# Fitting a nanobody to a DUF721 domain-containing protein

The target is a DUF721 domain-containing protein, or possibly one domain of it. Its binding site combines a helical surface, an adjoining loop and a stretch of β-strand.

Target sequence: MENMRDLLRHNLRQSLRALSPADRLASAWPIACGRVLAERGEIVGLEEGTLTVQVADQTWLQQFNATRSILQHDLQKIAGVPITAIHFERKR

The binder is a 115-residue nanobody, whose framework supports three binding loops, CDR1, CDR2 and CDR3.

Starting sequence: QLQLVESGGGLVQAGGSMRLSCAASRNVDFISAGWHRQAPGKQRELVAKIAAVFTDYADSVKGRFTISRDNTKNTVYLQMNSLKVEDTAVYYCAARSLSFPSEYWGQGTQVTVSS

Predicted complex (target, then binder):
Amino acid sequence: MENMRDLLRHNLRQSLRALSPADRLASAWPIACGRVLAERGEIVGLEEGTLTVQVADQTWLQQFNATRSILQHDLQKIAGVPITAIHFERKR
Amino acid sequence: QLQLVESGGGLVQAGGSMRLSCAASRNVDFISAGWHRQAPGKQRELVAKIAAVFTDYADSVKGRFTISRDNTKNTVYLQMNSLKVEDTAVYYCAARSLSFPSEYWGQGTQVTVSS
């Protein structure tokens, strides 16, 4: 059996399945990022499996890039939406 | 083409209440929606945002304004209570879809708070 964290992620995905893909992603974002990072980035699109996230400044951009692979995995697992890449860009 | 249409603005006395509505012209799966405002001579500022069940507010409106969404309609609301003269502005609805172009804006509705 998977560890407690994986069980929690699976249960959250089941609870979200009645929602639209957009609402599942919006719900998953703060869960996957944690509160601090979630307040510093905004999902602005998903096209061909690439999630685009706008980030307020360079310091937070570096933190998002450092967590990219874990974030991509957790978002896809919680939201139930195919995500093959995340593109981080600065908001102007 | 997709349009966001605001309604509910107008003239109200300070201390009063007003409810703004923002309706999409067709059913679109928005990841977030919100309200911005622009007072004369000032830059547009975020007032309130909603994504799924999560809401966020500018400090100047916390406790007075409430954003909500009707899940069965393509409509987002802004309930404005305890209105102040400084809330006078044009209020714009904005939303993001997952598909590009993802960002949509309404034409704005005037809210005027008189003392």

Numbering runs sequentially along each chain rather than following an antibody scheme. Each candidate is made from the running best, initially the starting design, and compared with it. All structures and binding outcomes here are model predictions, not experimental findings.

## 1. S102W

Binder S102, in CDR3, hydrogen-bonds to the backbone of target V44. What happens when tryptophan takes its place?

Prediction: The candidate is a poorer predicted binder and is set aside. W102 rests against target V44 and G45, but the hydrogen bond is gone. The added packing apparently does not repay the loss of a polar contact with the strand.

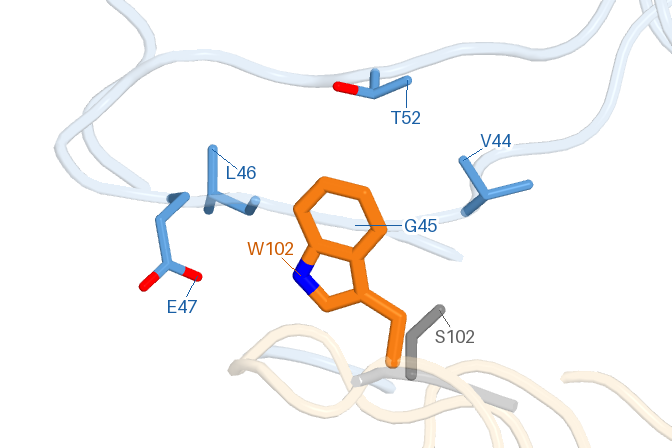
S102W, with the old side chain in gray, the new one in orange, and target V44, G45, L46, E47 and T52 in blue. In every panel, a dashed line is a polar contact in that particular model; the discussion ignores those that don't recur across predictions.

## 2. F54S

In CDR2, binder F54 lies against S27 and P30 on the target's helical surface. How does a small, polar serine compare?

Prediction: The mutation is predicted to weaken binding greatly, so F54 stays. The model cannot place the candidate reliably. Serine probably covers too little of the surface that the phenyl ring buries, including the nonpolar ring of proline.

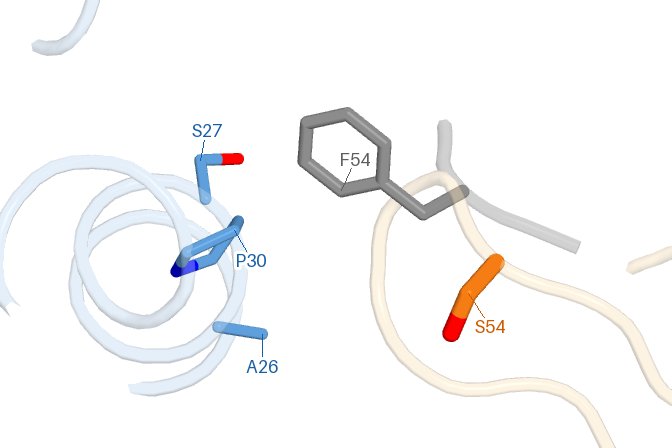
F54S beside target A26, S27 and P30.

## 3. A51L

Binder A51, also in CDR2, only grazes target A26. What does the longer reach of leucine do?

Prediction: This candidate is far less likely to bind, by the model, and is dropped. No dependable arrangement of the complex emerges. Leucine may crowd the helix or disturb its own loop, since a light contact need not mean spare room.

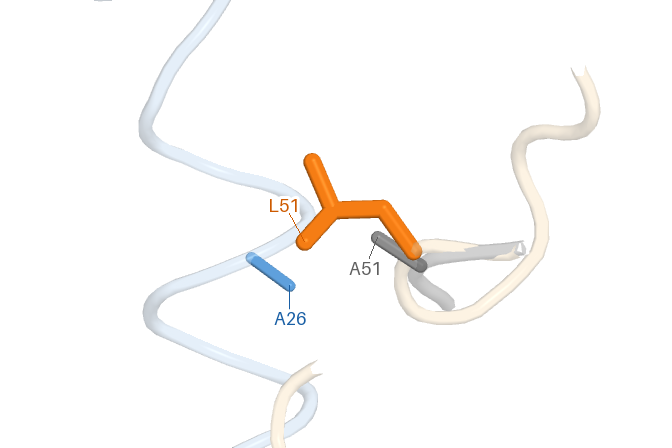
A51L next to target A26.

## 4. L98F

Binder L98, in CDR3, nestles among target P21, A22, L25 and L46, and its backbone hydrogen-bonds to that of L46. How does phenylalanine fare in this nonpolar patch?

Prediction: It is expected to make a much weaker binder, and leucine remains. The binding geometry becomes uncertain. Both residues are hydrophobic, which suggests that the larger, flat ring has the wrong shape for the space.

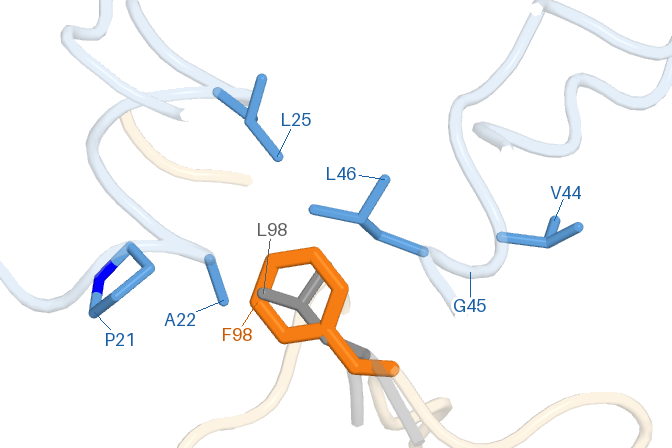
L98F among target P21, A22, L25 and V44 through L46.

## 5. R96Y

Binder R96, in CDR3, forms a salt bridge with target E42 and leans on E42 and V44. What follows from exchanging it for tyrosine?

Prediction: The candidate is far inferior by the score, leaving the running best unchanged. It has no trustworthy placement on the target. A likely cause is that neutral tyrosine cannot replace the charge pairing with glutamate.

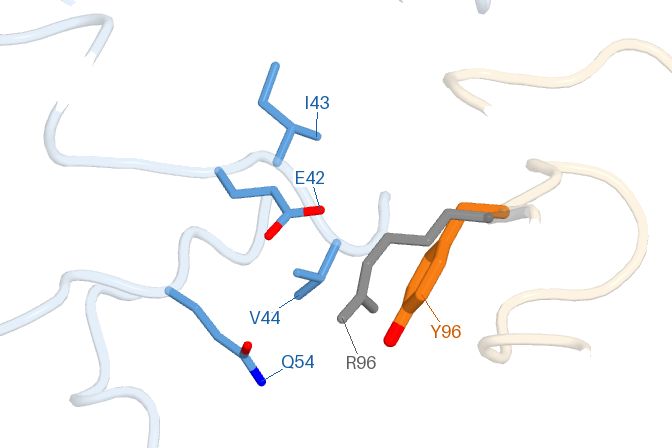
R96Y overlaid on the running best's pose, near target E42, I43, V44 and Q54.

## 6. L98N

Binder L98 sits against target P21, A22, L25 and L46. Asparagine is close to leucine in size but ends in an amide, so how does it compare?

Prediction: L98N gives a much poorer predicted binder and is discarded. The model settles on no convincing complex. Burying an amide costs it hydrogen bonds to water, which these nonpolar side chains presumably cannot make up.

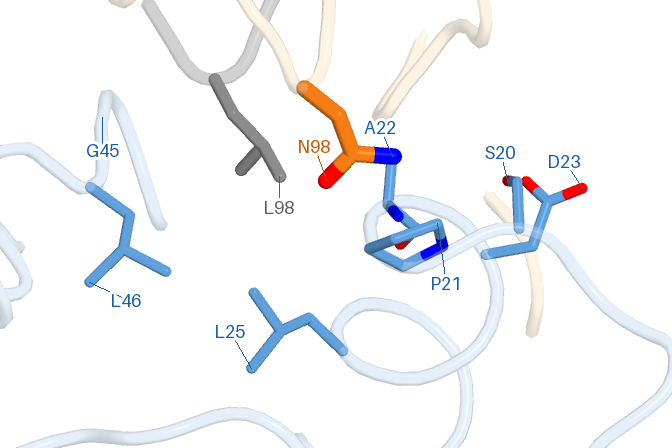
L98N superimposed on the earlier pose, with target residues including P21, A22, L25 and L46.

## 7. D29L

In CDR1, binder D29 touches target A22 and hydrogen-bonds to S20 and the A22 backbone. What is the effect of a nonpolar leucine here?

Prediction: Binding is predicted to weaken sharply, so aspartate is retained. The new contacts cannot be assigned with confidence. D29 sits near the start of a target helix, where exposed backbone NH groups often favor a negative charge, and leucine may forfeit that match.

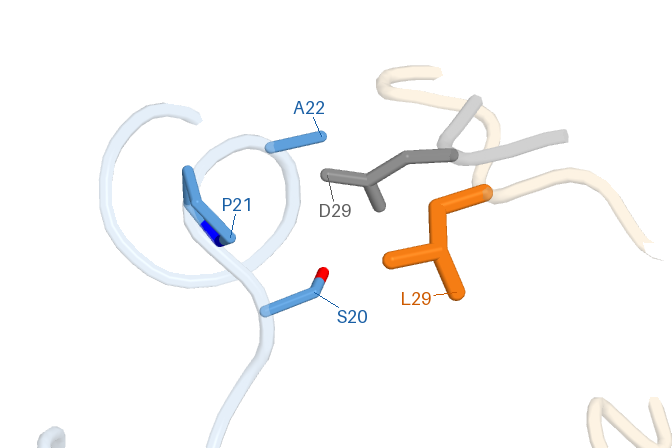
D29L laid onto the earlier pose beside target S20, P21 and A22.

## 8. L98K

Binder L98 contacts the patch formed by target P21, A22, L25 and L46. What about lysine, a flexible hydrocarbon chain with a charged tip?

Prediction: By the model, this candidate is much less likely to bind, and it goes no further. Its position on the target is unresolved. The charged amine is probably costly to bury among hydrophobic groups.

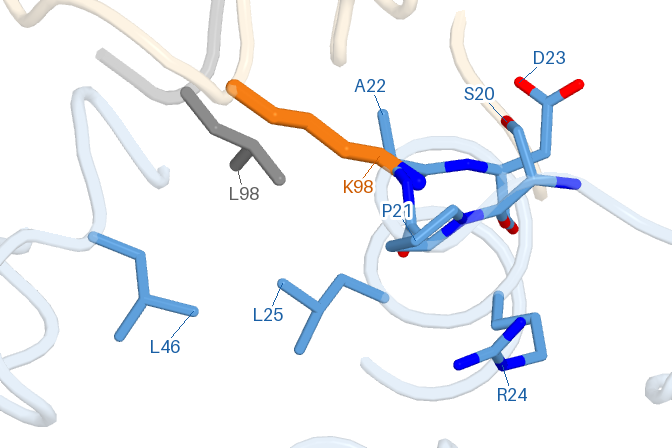
L98K placed in the earlier pose, with target S20 through L25 and L46.

## 9. A52K

Binder A52, in CDR2, rests on target A26 and S27, not far from the acidic D23. How does lysine change the picture?

Prediction: A far weaker binder is expected, and the running best stands. The model offers no reliable complex in which to look for a new salt bridge. The loop may approach the helix too closely to admit a long side chain.

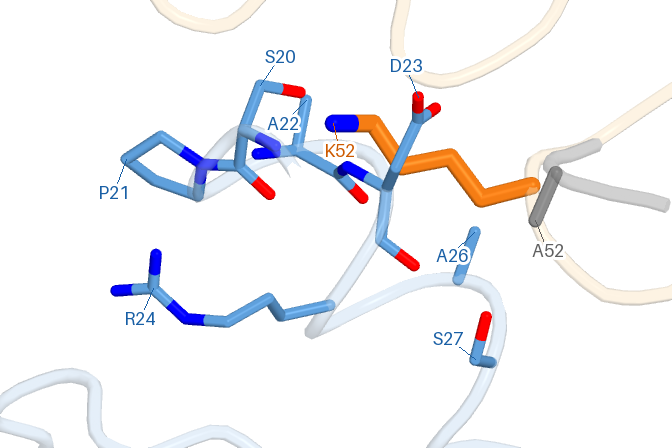
A52K overlaid on the earlier pose, near target residues including D23, A26 and S27.

## 10. D29Y

Binder D29 makes polar contacts with target S20 and the backbone of A22. What does tyrosine, with its ring and hydroxyl group, do here?

Prediction: D29Y is greatly inferior by the score and is not kept. How it would dock is unclear. Although tyrosine can hydrogen-bond, it is neutral and much longer than aspartate, and either difference could matter at the helix end.

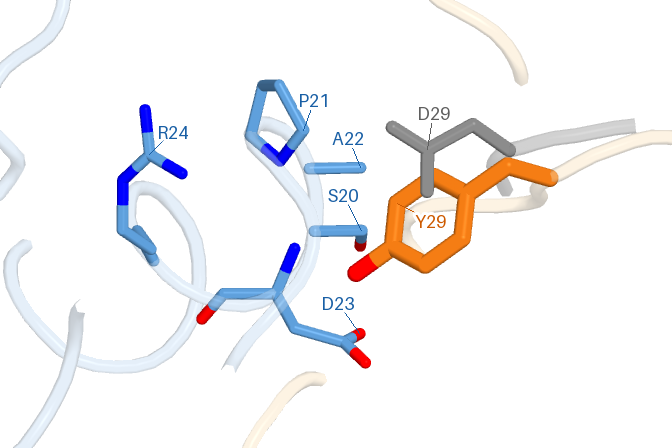
D29Y superimposed on the earlier pose alongside target S20 through R24.

## 11. D29W

Besides its hydrogen bonds, binder D29 packs against target A22. How does the broad ring system of tryptophan fare?

Prediction: The result is a far poorer predicted binder, so D29 stays. Again no credible binding geometry appears. Together with leucine and tyrosine, this suggests that the position prefers a compact acidic residue to a more hydrophobic, neutral one.

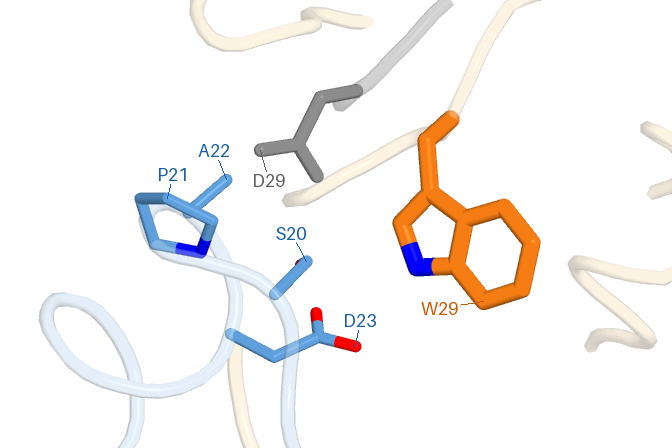
D29W set into the earlier pose next to target S20 through D23.

## 12. F100R

Binder F100, in CDR3, lies over G45 and E47 of the target strand. What happens when arginine replaces it?

Prediction: The mutation is predicted to strengthen binding, and the candidate becomes the running best. R100 packs against target E47, forms a salt bridge with it and hydrogen-bonds to it through the binder's backbone. Elsewhere, binder A52 loses its packing against target A26. The gain plausibly comes from giving the glutamate an oppositely charged partner in place of a nonpolar ring.

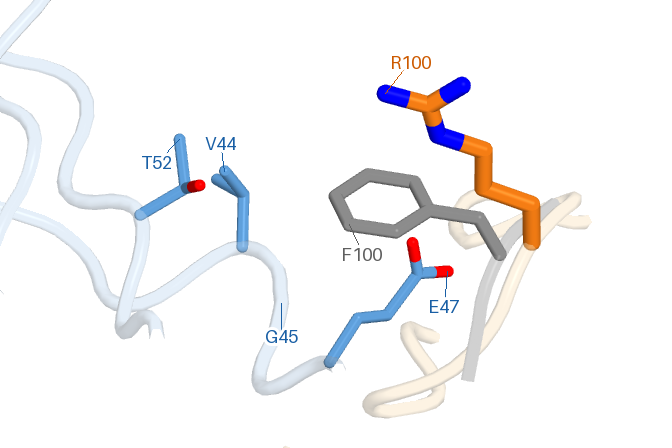
F100R with target V44, G45, E47 and T52.

## 13. S97Y

In the running best, which now carries F100R, CDR3 residue S97 just brushes target V44. What does tyrosine bring?

Prediction: The candidate is much less likely to bind, according to the model, and serine is kept. It cannot be positioned with confidence. The faint original contact does not explain so large an effect, though a bulky ring might distort CDR3.

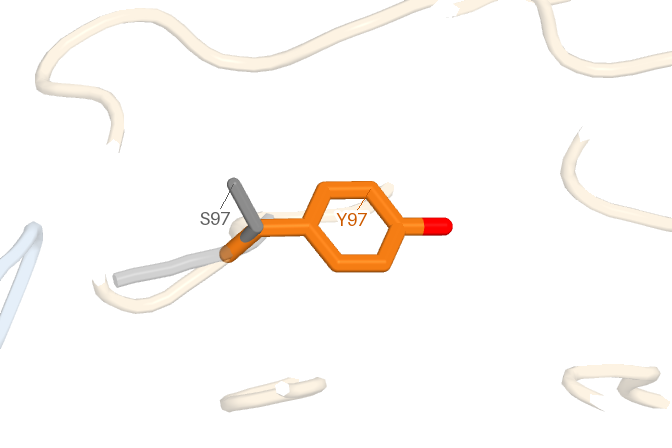
S97Y, with no target residue close enough to be drawn.

## 14. I31L

Binder I31, in CDR1, now sits against target L25 and I43. Leucine has the same atoms with different branching, so does the swap matter?

Prediction: I31L is expected to be a weaker binder and is left behind. L31 still reaches target I43 but touches A22 instead of L25, while binder L98 loses its packing against target L46. The altered shape seems to unsettle a hydrophobic patch shared by CDR1 and CDR3.

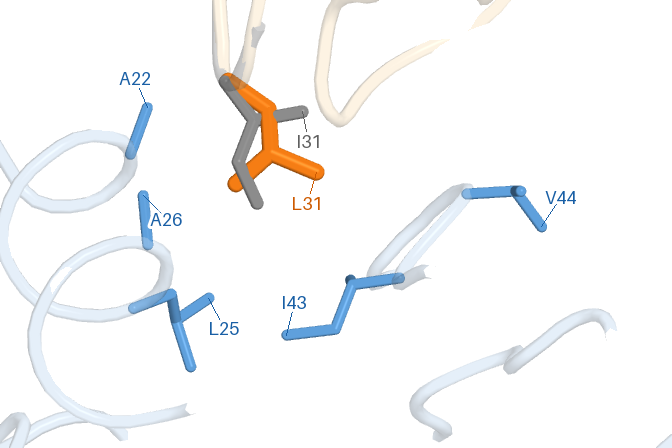
I31L among target A22, L25, A26, I43 and V44.

## 15. I31G

Binder I31 spans target L25 in the helix and I43 in the strand. What if glycine removes the side chain altogether?

Prediction: This is predicted to weaken binding severely, and isoleucine stays. The model finds no well-defined complex. Glycine probably leaves a gap over the hydrophobic surface and may also loosen CDR1.

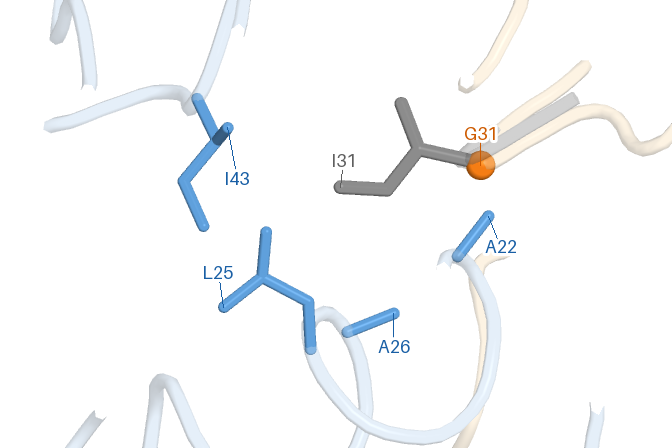
I31G laid onto the earlier pose, with target A22, L25, A26 and I43.

## 16. L98R

In the running best, binder L98 touches target A22, L25, G45 and L46 and keeps its backbone hydrogen bond with L46. How does arginine do at this position?

Prediction: The candidate is far inferior by the score and is rejected. Its contacts are too uncertain to describe. Unlike position 100, this spot seems to offer arginine no acidic partner, only a nonpolar space better suited to leucine.

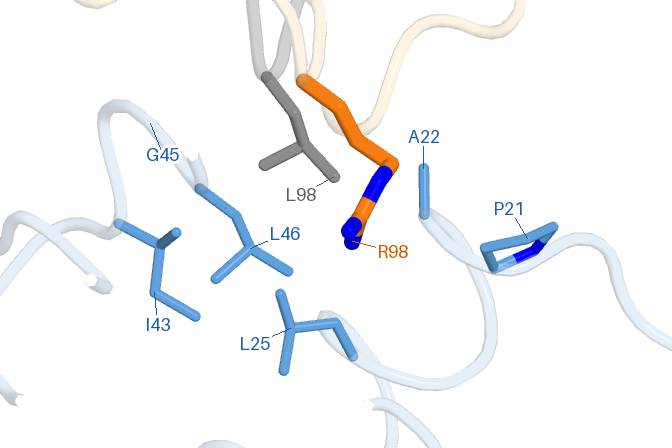
L98R overlaid on the earlier pose, amid target P21, A22, L25, I43, G45 and L46.

## 17. A52G

Binder A52 now packs against target D23. What comes of deleting its methyl group?

Prediction: The candidate is a better predicted binder and becomes the running best, carrying A52G/F100R. G52 only skims target D23, A26 and S27, but the backbone of neighboring binder V53 gains a hydrogen bond to target S27. Meanwhile, binder D29 loses its hydrogen bonds to target S20 and A22, and binder K49 loses a salt bridge with target E42.

Glycine may let CDR2 settle more comfortably against the helix, which would also fit the result with lysine. With losses alongside the gain, however, the contacts explain the outcome only in part.

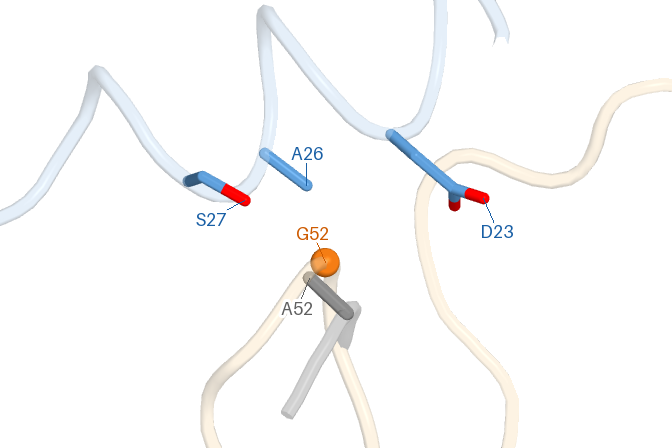
A52G facing target D23, A26 and S27.

## 18. I31Y

With A52G/F100R in place, binder I31 contacts target L25, A26 and I43. What does a larger, aromatic tyrosine do?

Prediction: A much weaker binder is expected, so the running best holds. The nanobody adopts a different pose, in which Y31 lies against target E42 and hydrogen-bonds to it. The ring probably does not fit where isoleucine sits, and the new hydrogen bond appears to be poor compensation.

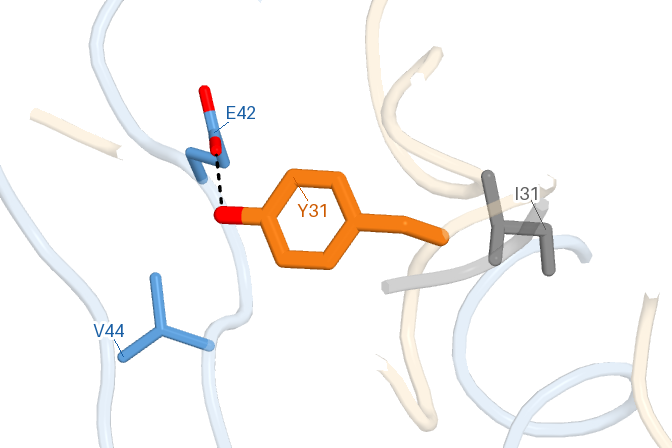
I31Y near target E42 and V44, with the previous binder laid onto the new pose.

## What the target asks of a binder

The best design overall carries A52G/F100R. It is a far better predicted binder than the starting design, although the model is only moderately confident in its interface.

Final sequence: QLQLVESGGGLVQAGGSMRLSCAASRNVDFISAGWHRQAPGKQRELVAKIAGVFTDYADSVKGRFTISRDNTKNTVYLQMNSLKVEDTAVYYCAARSLSRPSEYWGQGTQVTVSS

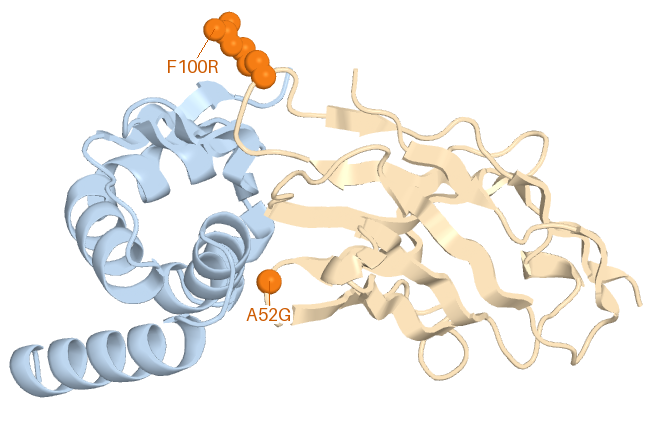
The final complex, with the target in pale blue, the binder in pale orange and the A52G/F100R positions as orange spheres.

The predictions favor closely fitted aliphatic side chains between the target's helix and strand. Binder I31 covers target L25, A26 and I43, while binder L98 covers target A22, L25, G45 and L46 and pairs with the L46 backbone. Aromatic, polar and positively charged replacements are disfavored at 98, as are glycine, tyrosine and even leucine at 31.

Around this core, the predictions favor arginines facing the target's acids. Binder R96 forms a salt bridge with target E42, and framework R69, which no candidate tests, forms one with target D23. Arginine is also preferred to phenylalanine at binder position 100, though the final model retains only its backbone hydrogen bond to target E47.

Along the helical surface, the model prefers small residues at binder positions 51 and 52, with the V53 backbone bonded to target S27 and the ring of binder F54 covering target S27, P30 and I31. It also favors aspartate at binder position 29 over leucine or aromatics, although those comparisons predate the loss of its hydrogen bonds, and serine over the aromatics tried at 97 and 102. The main thing to avoid, by these predictions, is adding bulk where the loops already meet the target.